# Nanobody substitutions against the repressor RspR

The target is the HTH-type transcriptional repressor RspR from Alphaproteobacteria.

Target sequence: MTLVPIKPARSLAETAASQIRDAILSGAFRLGENISEDRLVERLGVSRTPVRDAMALLAREGLVIVRPKRGTFVFETSPEDIKAICDYREILETQAVRVALRCDRAAYLAELQTVIDAMTAALEADDANAYGRLDTQFHGAAFSHCGNSYLKDANSLVAGRIAALRANITAPYAERRAESMAEHVAMVDLLGTGELDAFDAALKIHIRRTEDVYSRALADGHLGGSTTEVQK

Starting nanobody, numbered sequentially along the chain: QLQLVESGGGLVQPGGSLRLSCEASGFTSRGSLMAWYRQAPGKQRELVAFIYSDGAAVYADSVKGRFTISRDNAKNTVYLQMNSLRPEDTAIYYCAKQLGFRRLGSLSYWGKGTPVTVSS

All structures and binding effects described here are predicted by computation, and none has been measured.

## 1. Candidate p.Phe50Val

Q: The starting nanobody is the first template, the best design so far. Its Phe50, in CDR2, rests against the target's Ala186 and Ala202. What does p.Phe50Val do?

A: It is predicted to be severely damaging, and the template stays. No reliable binding pose emerges. Alanines offer only small methyl groups, so the binder probably needs a longer hydrophobic side chain than valine to reach them.

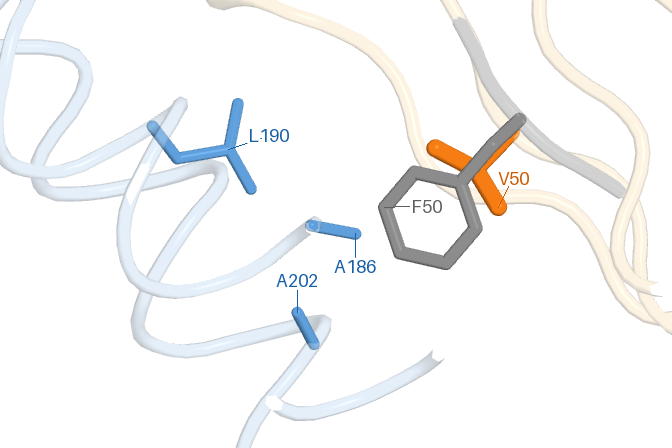
Close-up of p.Phe50Val laid onto the template's pose, with the old side chain gray, the new one orange, and target residues Ala186, Leu190 and Ala202 blue. Each close-up shows one of several predicted models, with close polar atoms joined by dashes; the discussion ignores those that don't recur across predictions.

## 2. Candidate p.Ala56Glu

Q: Ala56 in CDR2 has no consistent contact with the target. How does p.Ala56Glu fare?

A: It is expected to enhance affinity greatly, and this candidate becomes the template. Glu56 lies against the target's Ile205 and forms salt bridges with Arg208 and Arg209. Elsewhere, binder Leu47 gains contact with target Ala186, while binder Arg102 loses its salt bridge to target Asp117. The gain likely comes from placing a negative charge beside a positive patch of helix.

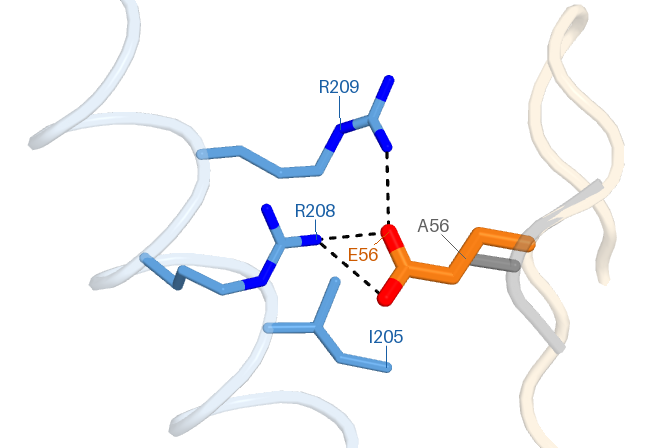
The substitution p.Ala56Glu with target residues Ile205, Arg208 and Arg209.

## 3. Candidate p.Phe101Val

Q: Phe101 in CDR3 leans on the target's Leu123. What follows from p.Phe101Val?

A: The substitution is predicted to be tolerated, with no clear gain, so it is not kept. Valine only grazes Leu123, which suggests that the ring's contact contributes little.

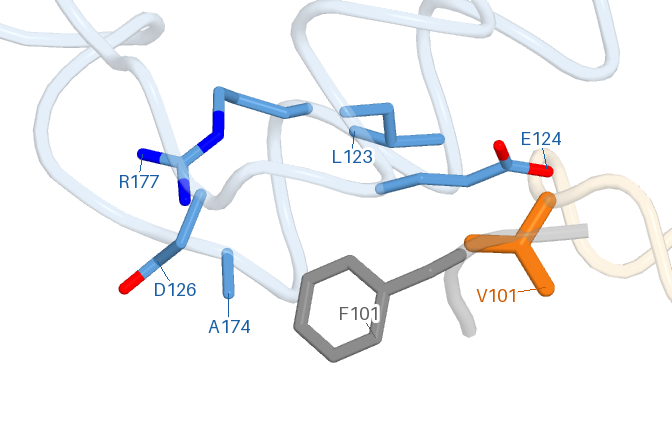
The site of p.Phe101Val, with target residues including Leu123, Glu124 and Arg177.

## 4. Candidate p.Ser108Tyr

Q: Ser108 in CDR3 has no regular partner on the target. What is the effect of p.Ser108Tyr?

A: It is predicted to diminish binding and is dropped. Tyr108 just brushes target Ala182. Binder Tyr52 and Leu107 gain contacts with target Glu179 and Ala182, respectively, but framework Gln44 and Ala60 lose theirs with target Thr193 and Glu195. The bulky ring may shift how the nanobody sits while adding little itself.

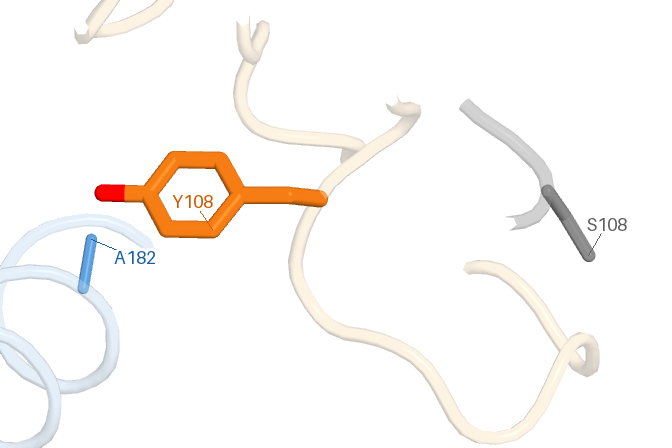
View of p.Ser108Tyr and target Ala182, with the template laid onto the candidate's pose.

## 5. Candidate p.Phe101Ala

Q: What happens when p.Phe101Ala removes the CDR3 ring that meets the target's Leu123?

A: Predicted binding is essentially unchanged, and the template keeps phenylalanine. Ala101 still contacts Leu123. Together with the valine result, this suggests that a large side chain is unnecessary here.

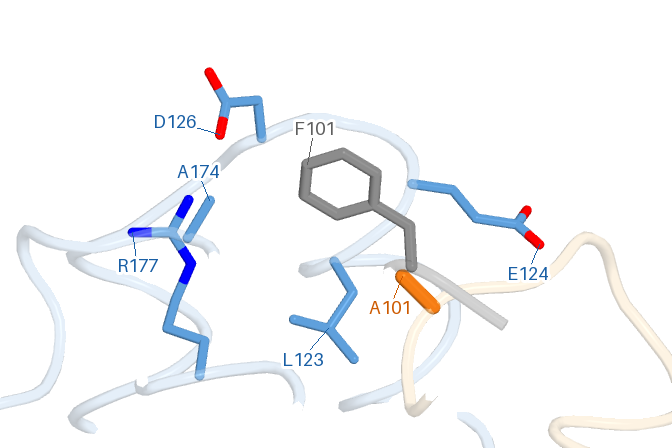
Close-up of p.Phe101Ala, with target residues including Leu123, Glu124 and Arg177.

## 6. Candidate p.Glu56Ser

Q: Glu56 in CDR2 touches the target's Ile205 and pairs with Arg208 and Arg209. How does p.Glu56Ser compare?

A: It is expected to reduce affinity sharply, so glutamate stays. Serine hardly reaches Ile205 and forms no salt bridge. Binder Gln44, Leu47 and Phe50 also lose their respective contacts with target Thr193, Ala186 and Ala202. The charge pairing may therefore help seat the wider interface.

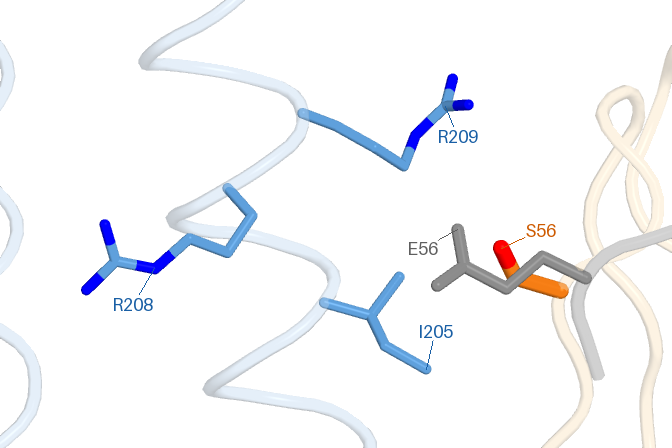
The substitution p.Glu56Ser beside target Ile205, Arg208 and Arg209.

## 7. Candidate p.Glu56Tyr

Q: What if p.Glu56Tyr puts an aromatic ring where glutamate meets the target's Ile205, Arg208 and Arg209?

A: This is predicted to destabilize the complex strongly and is not carried forward. The candidate cannot be placed on the target with confidence. Since alanine, serine and tyrosine all fall far short of glutamate, negative charge seems to matter more than size.

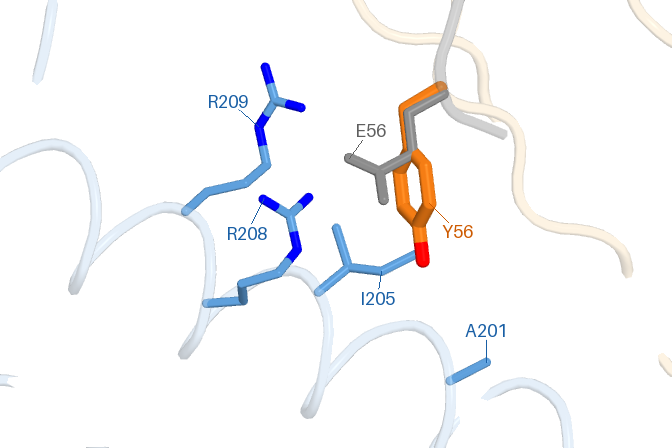
View of p.Glu56Tyr laid onto the template's pose, with target Ala201, Ile205, Arg208 and Arg209.

## 8. Candidate p.Phe50Ser

Q: Phe50 in CDR2 spans the target's Ala186 and Ala202. What comes of p.Phe50Ser?

A: The change is predicted to be highly damaging, and the template stands. As with valine, there is no dependable pose. A small polar side chain would presumably leave this nonpolar surface uncovered.

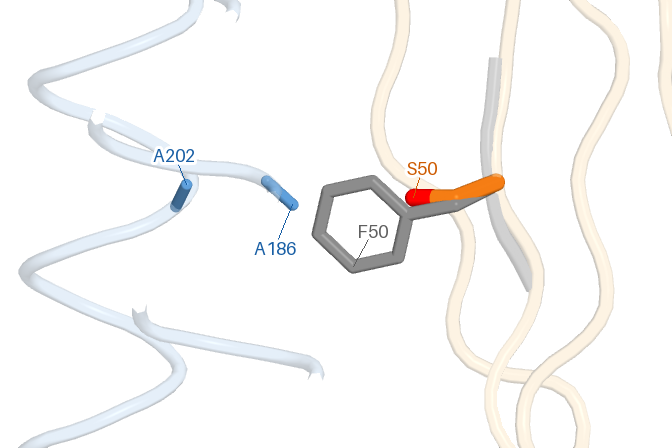
View of p.Phe50Ser laid onto the template's pose, with target Ala186 and Ala202.

## 9. Candidate p.Asp54Ala

Q: Asp54 in CDR2 forms a salt bridge with the target's Arg209. What does p.Asp54Ala do?

A: It is predicted to diminish binding greatly, so aspartate remains. Ala54 makes no lasting contact. Binder Gln44, Leu47 and Phe50 part from target Thr193, Ala186 and Ala202, respectively, although binder Arg102 gains contact with target Thr120. Removing a negative charge near the target's arginines is the likely cause.

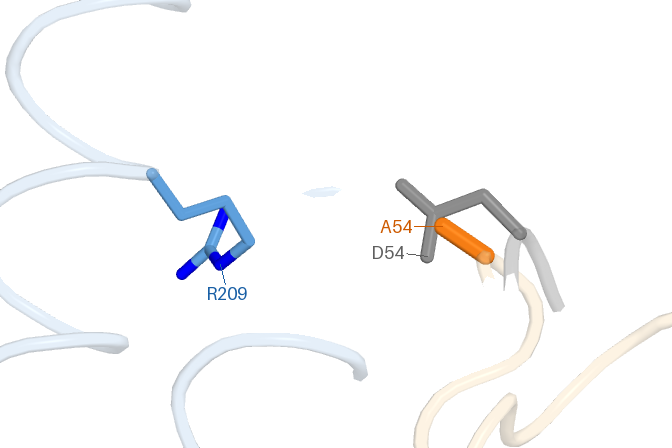
Close-up of p.Asp54Ala with target Arg209.

## 10. Candidate p.Phe50Met

Q: How does p.Phe50Met affect the CDR2 position that covers the target's Ala186 and Ala202?

A: Methionine is predicted to be tolerated, though it does not displace the template. Met50 keeps the contacts with these alanines, while framework Asp61 loses a hydrogen bond to the backbone of target Asp197. Position 50 apparently needs hydrophobic reach, which a long flexible chain can supply as well as a ring.

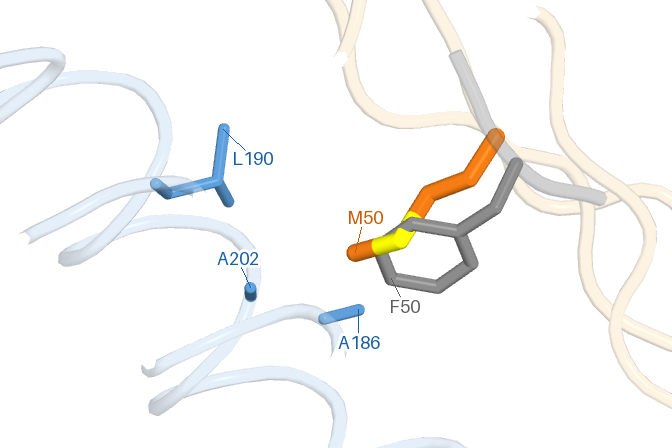
The substitution p.Phe50Met with target Ala186, Leu190 and Ala202.

## 11. Candidate p.Tyr52Asn

Q: Tyr52 in CDR2 hydrogen-bonds to the target's Glu183 and lies against Glu183, Ile205 and Arg209. What is the result of p.Tyr52Asn?

A: Affinity is expected to stay about the same, and tyrosine is retained. Asn52 only skims Ile205. Binder Asp54 also loses its salt bridge to Arg209, and binder Asp61 its hydrogen bond to the backbone of target Leu196. The contacts do not explain why these losses cost so little. They also caution against attributing the value of Asp54 solely to a fixed salt bridge.

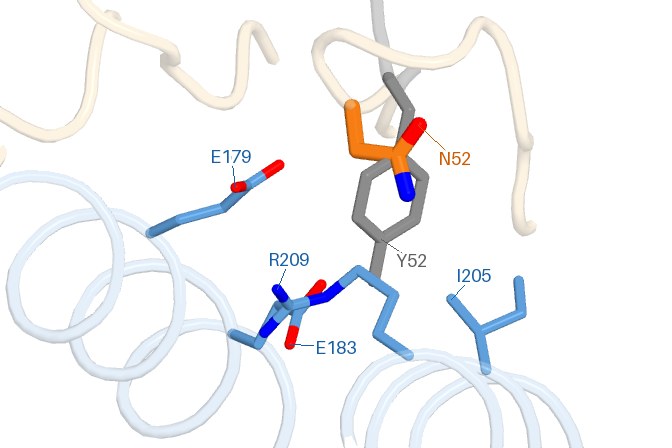
The site of p.Tyr52Asn, with target Glu179, Glu183, Ile205 and Arg209.

## 12. Candidate p.Leu33Arg

Q: Leu33 in CDR1 sits against the target's Ala182 and Glu183. How does p.Leu33Arg fare?

A: It is predicted to destabilize the complex severely and is set aside. No trustworthy pose is found. Despite the nearby glutamate, there may be too little room against this helix for a long, charged side chain.

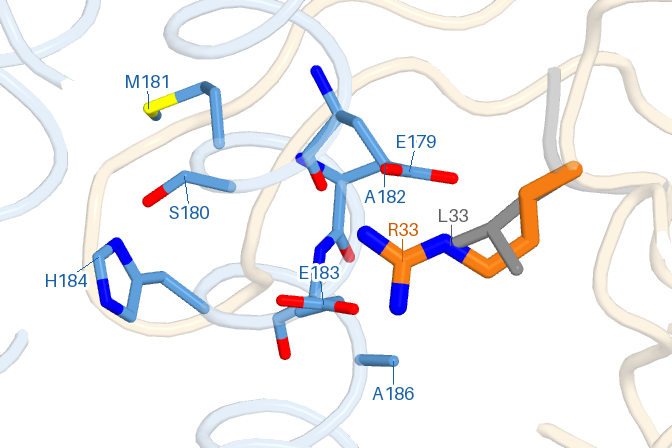
View of p.Leu33Arg laid onto the template's pose, with target residues including Glu179, Ala182, Glu183 and Ala186.

## 13. Candidate p.Asp54Glu

Q: Asp54 in CDR2 pairs with the target's Arg209. What happens when p.Asp54Glu lengthens it?

A: The predicted effect is neutral, leaving the template as it is. Glu54 keeps the salt bridge. Set beside the alanine result, this suggests that charge matters more here than exact length.

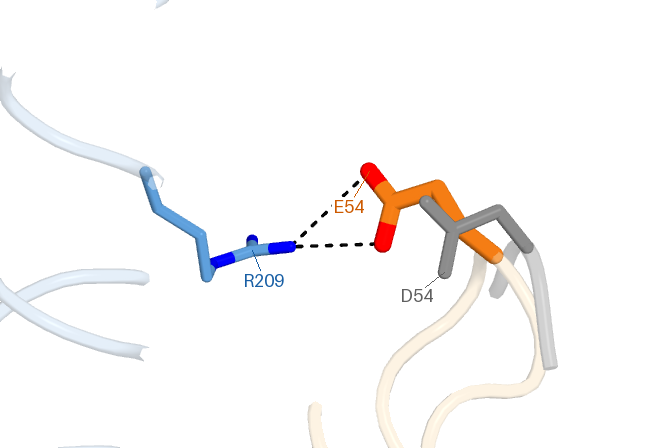
Close-up of p.Asp54Glu with target Arg209.

## 14. Candidate p.Gln98Ile

Q: Gln98 in CDR3 contacts the target's Ala182. What follows from p.Gln98Ile?

A: It is predicted to boost binding, and this candidate becomes the template, with Glu56 still in place. Ile98 covers target Ala182, Val185 and Ala186. Binder Arg102 also gains a salt bridge with target Asp117, contact with Thr120 and a backbone hydrogen bond to Glu124. A hydrophobic side chain probably suits this nonpolar helix face better than an amide, and may help settle CDR3.

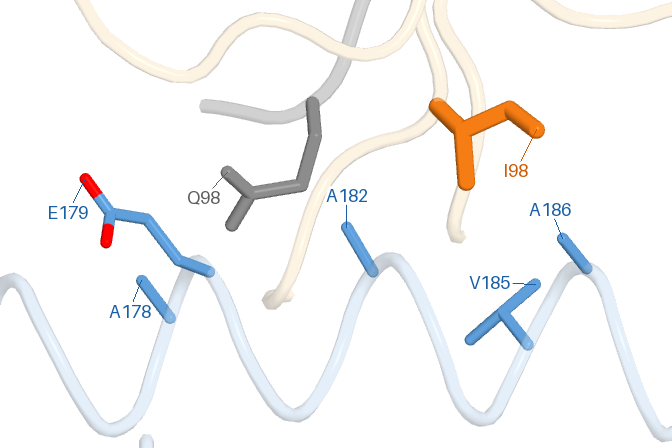
The substitution p.Gln98Ile, with target residues including Ala182, Val185 and Ala186.

## 15. Candidate p.Gly31Asn

Q: Gly31 in CDR1 makes glancing contact with the target's Glu179. What is the effect of p.Gly31Asn?

A: It is predicted to be tolerated without benefit, so glycine stays. Asn31 finds no stable partner. Binder Phe101 gains contact with target Leu123, and binder Glu56 loses its salt bridge to target Arg209. Position 31 seems peripheral, and the remaining link from Glu56 to target Arg208 may cushion that loss.

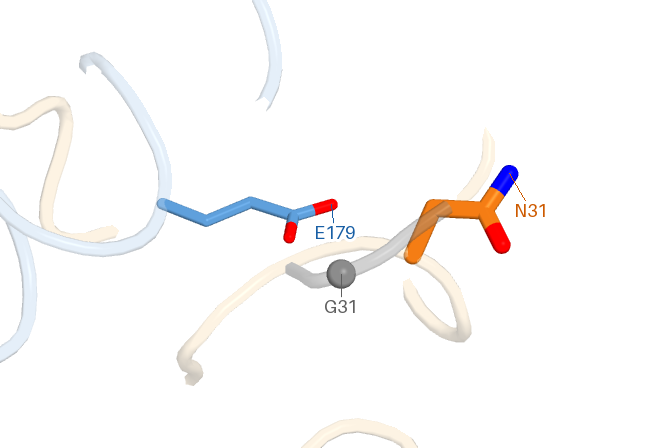
Close-up of p.Gly31Asn with target Glu179.

## 16. Candidate p.Ile98Leu

Q: Ile98 in CDR3 rests on the target's Ala182, Val185 and Ala186. How does p.Ile98Leu compare?

A: Little change in affinity is expected, and isoleucine is kept. Leu98 contacts Ala182 and Ala186 but not Val185. Binder Tyr52 gains a hydrogen bond to target Glu183, and binder Phe101 meets target Leu123. Hydrophobic character appears to count for more than the branching pattern.

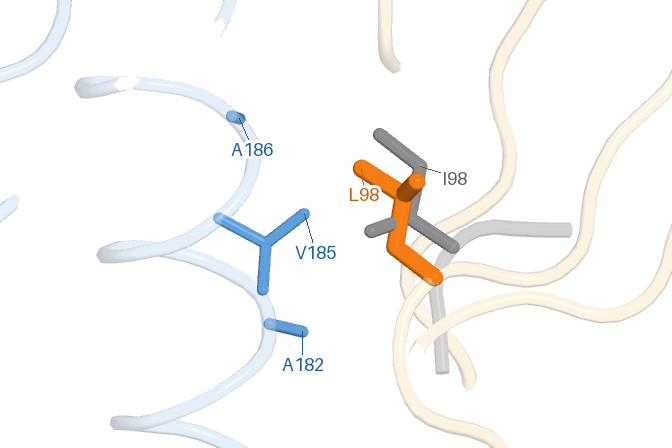
The substitution p.Ile98Leu with target Ala182, Val185 and Ala186.

## 17. Candidate p.Gly100Tyr

Q: Gly100 in CDR3 lightly brushes the target's Leu123, Ala178, Met181 and Ala182. What does p.Gly100Tyr do?

A: Binding is predicted to remain about level, and the template is unchanged. Tyr100 lies against target Thr120, Leu123 and Glu124, and binder Tyr52 gains a hydrogen bond to target Glu183. However, binder Ile98 loses target Ala186, and binder Arg102 loses its salt bridge with target Asp117 and its contact with Thr120. The gains and losses plausibly cancel.

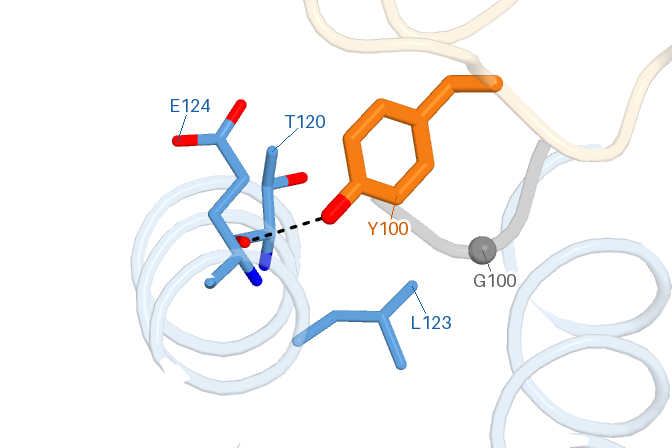
View of p.Gly100Tyr with target Thr120, Leu123 and Glu124, the template laid onto the candidate's pose.

## The resulting design

The best design overall carries p.Ala56Glu + p.Gln98Ile, a combination expected to enhance affinity greatly over the starting nanobody. Its interface is modelled with confidence.

Final sequence: QLQLVESGGGLVQPGGSLRLSCEASGFTSRGSLMAWYRQAPGKQRELVAFIYSDGEAVYADSVKGRFTISRDNAKNTVYLQMNSLRPEDTAIYYCAKILGFRRLGSLSYWGKGTPVTVSS

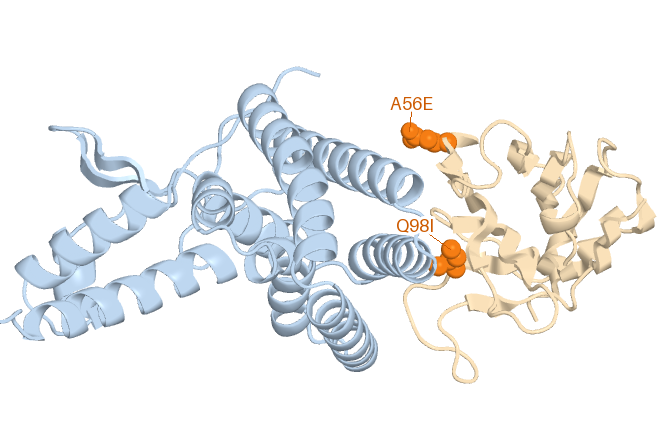
The whole final complex, with the target pale blue, the binder pale orange and the side chains from p.Ala56Glu + p.Gln98Ile as orange spheres.

## What RspR wants from a binder

The predictions favor acidic CDR2 residues facing the target's Arg208 and Arg209: glutamate at binder position 56, and aspartate or glutamate at 54. They also favor hydrophobic cover for the helical surface formed by target Ala182, Val185, Ala186 and Ala202. The binder supplies this with phenylalanine or methionine at 50, isoleucine or leucine at 98, and leucine at 33.

Binder positions 31, 52, 100 and 101 accept the substitutions tried with no predicted gain. Framework Tyr37, Leu47 and Asp61, CDR2 Val58, and CDR3 Arg102 and Leu107 also contact the target, but their preferences are untested.

The predictions argue against uncharged residues at binder positions 54 and 56, short side chains at 50, arginine at 33 and tyrosine at 108.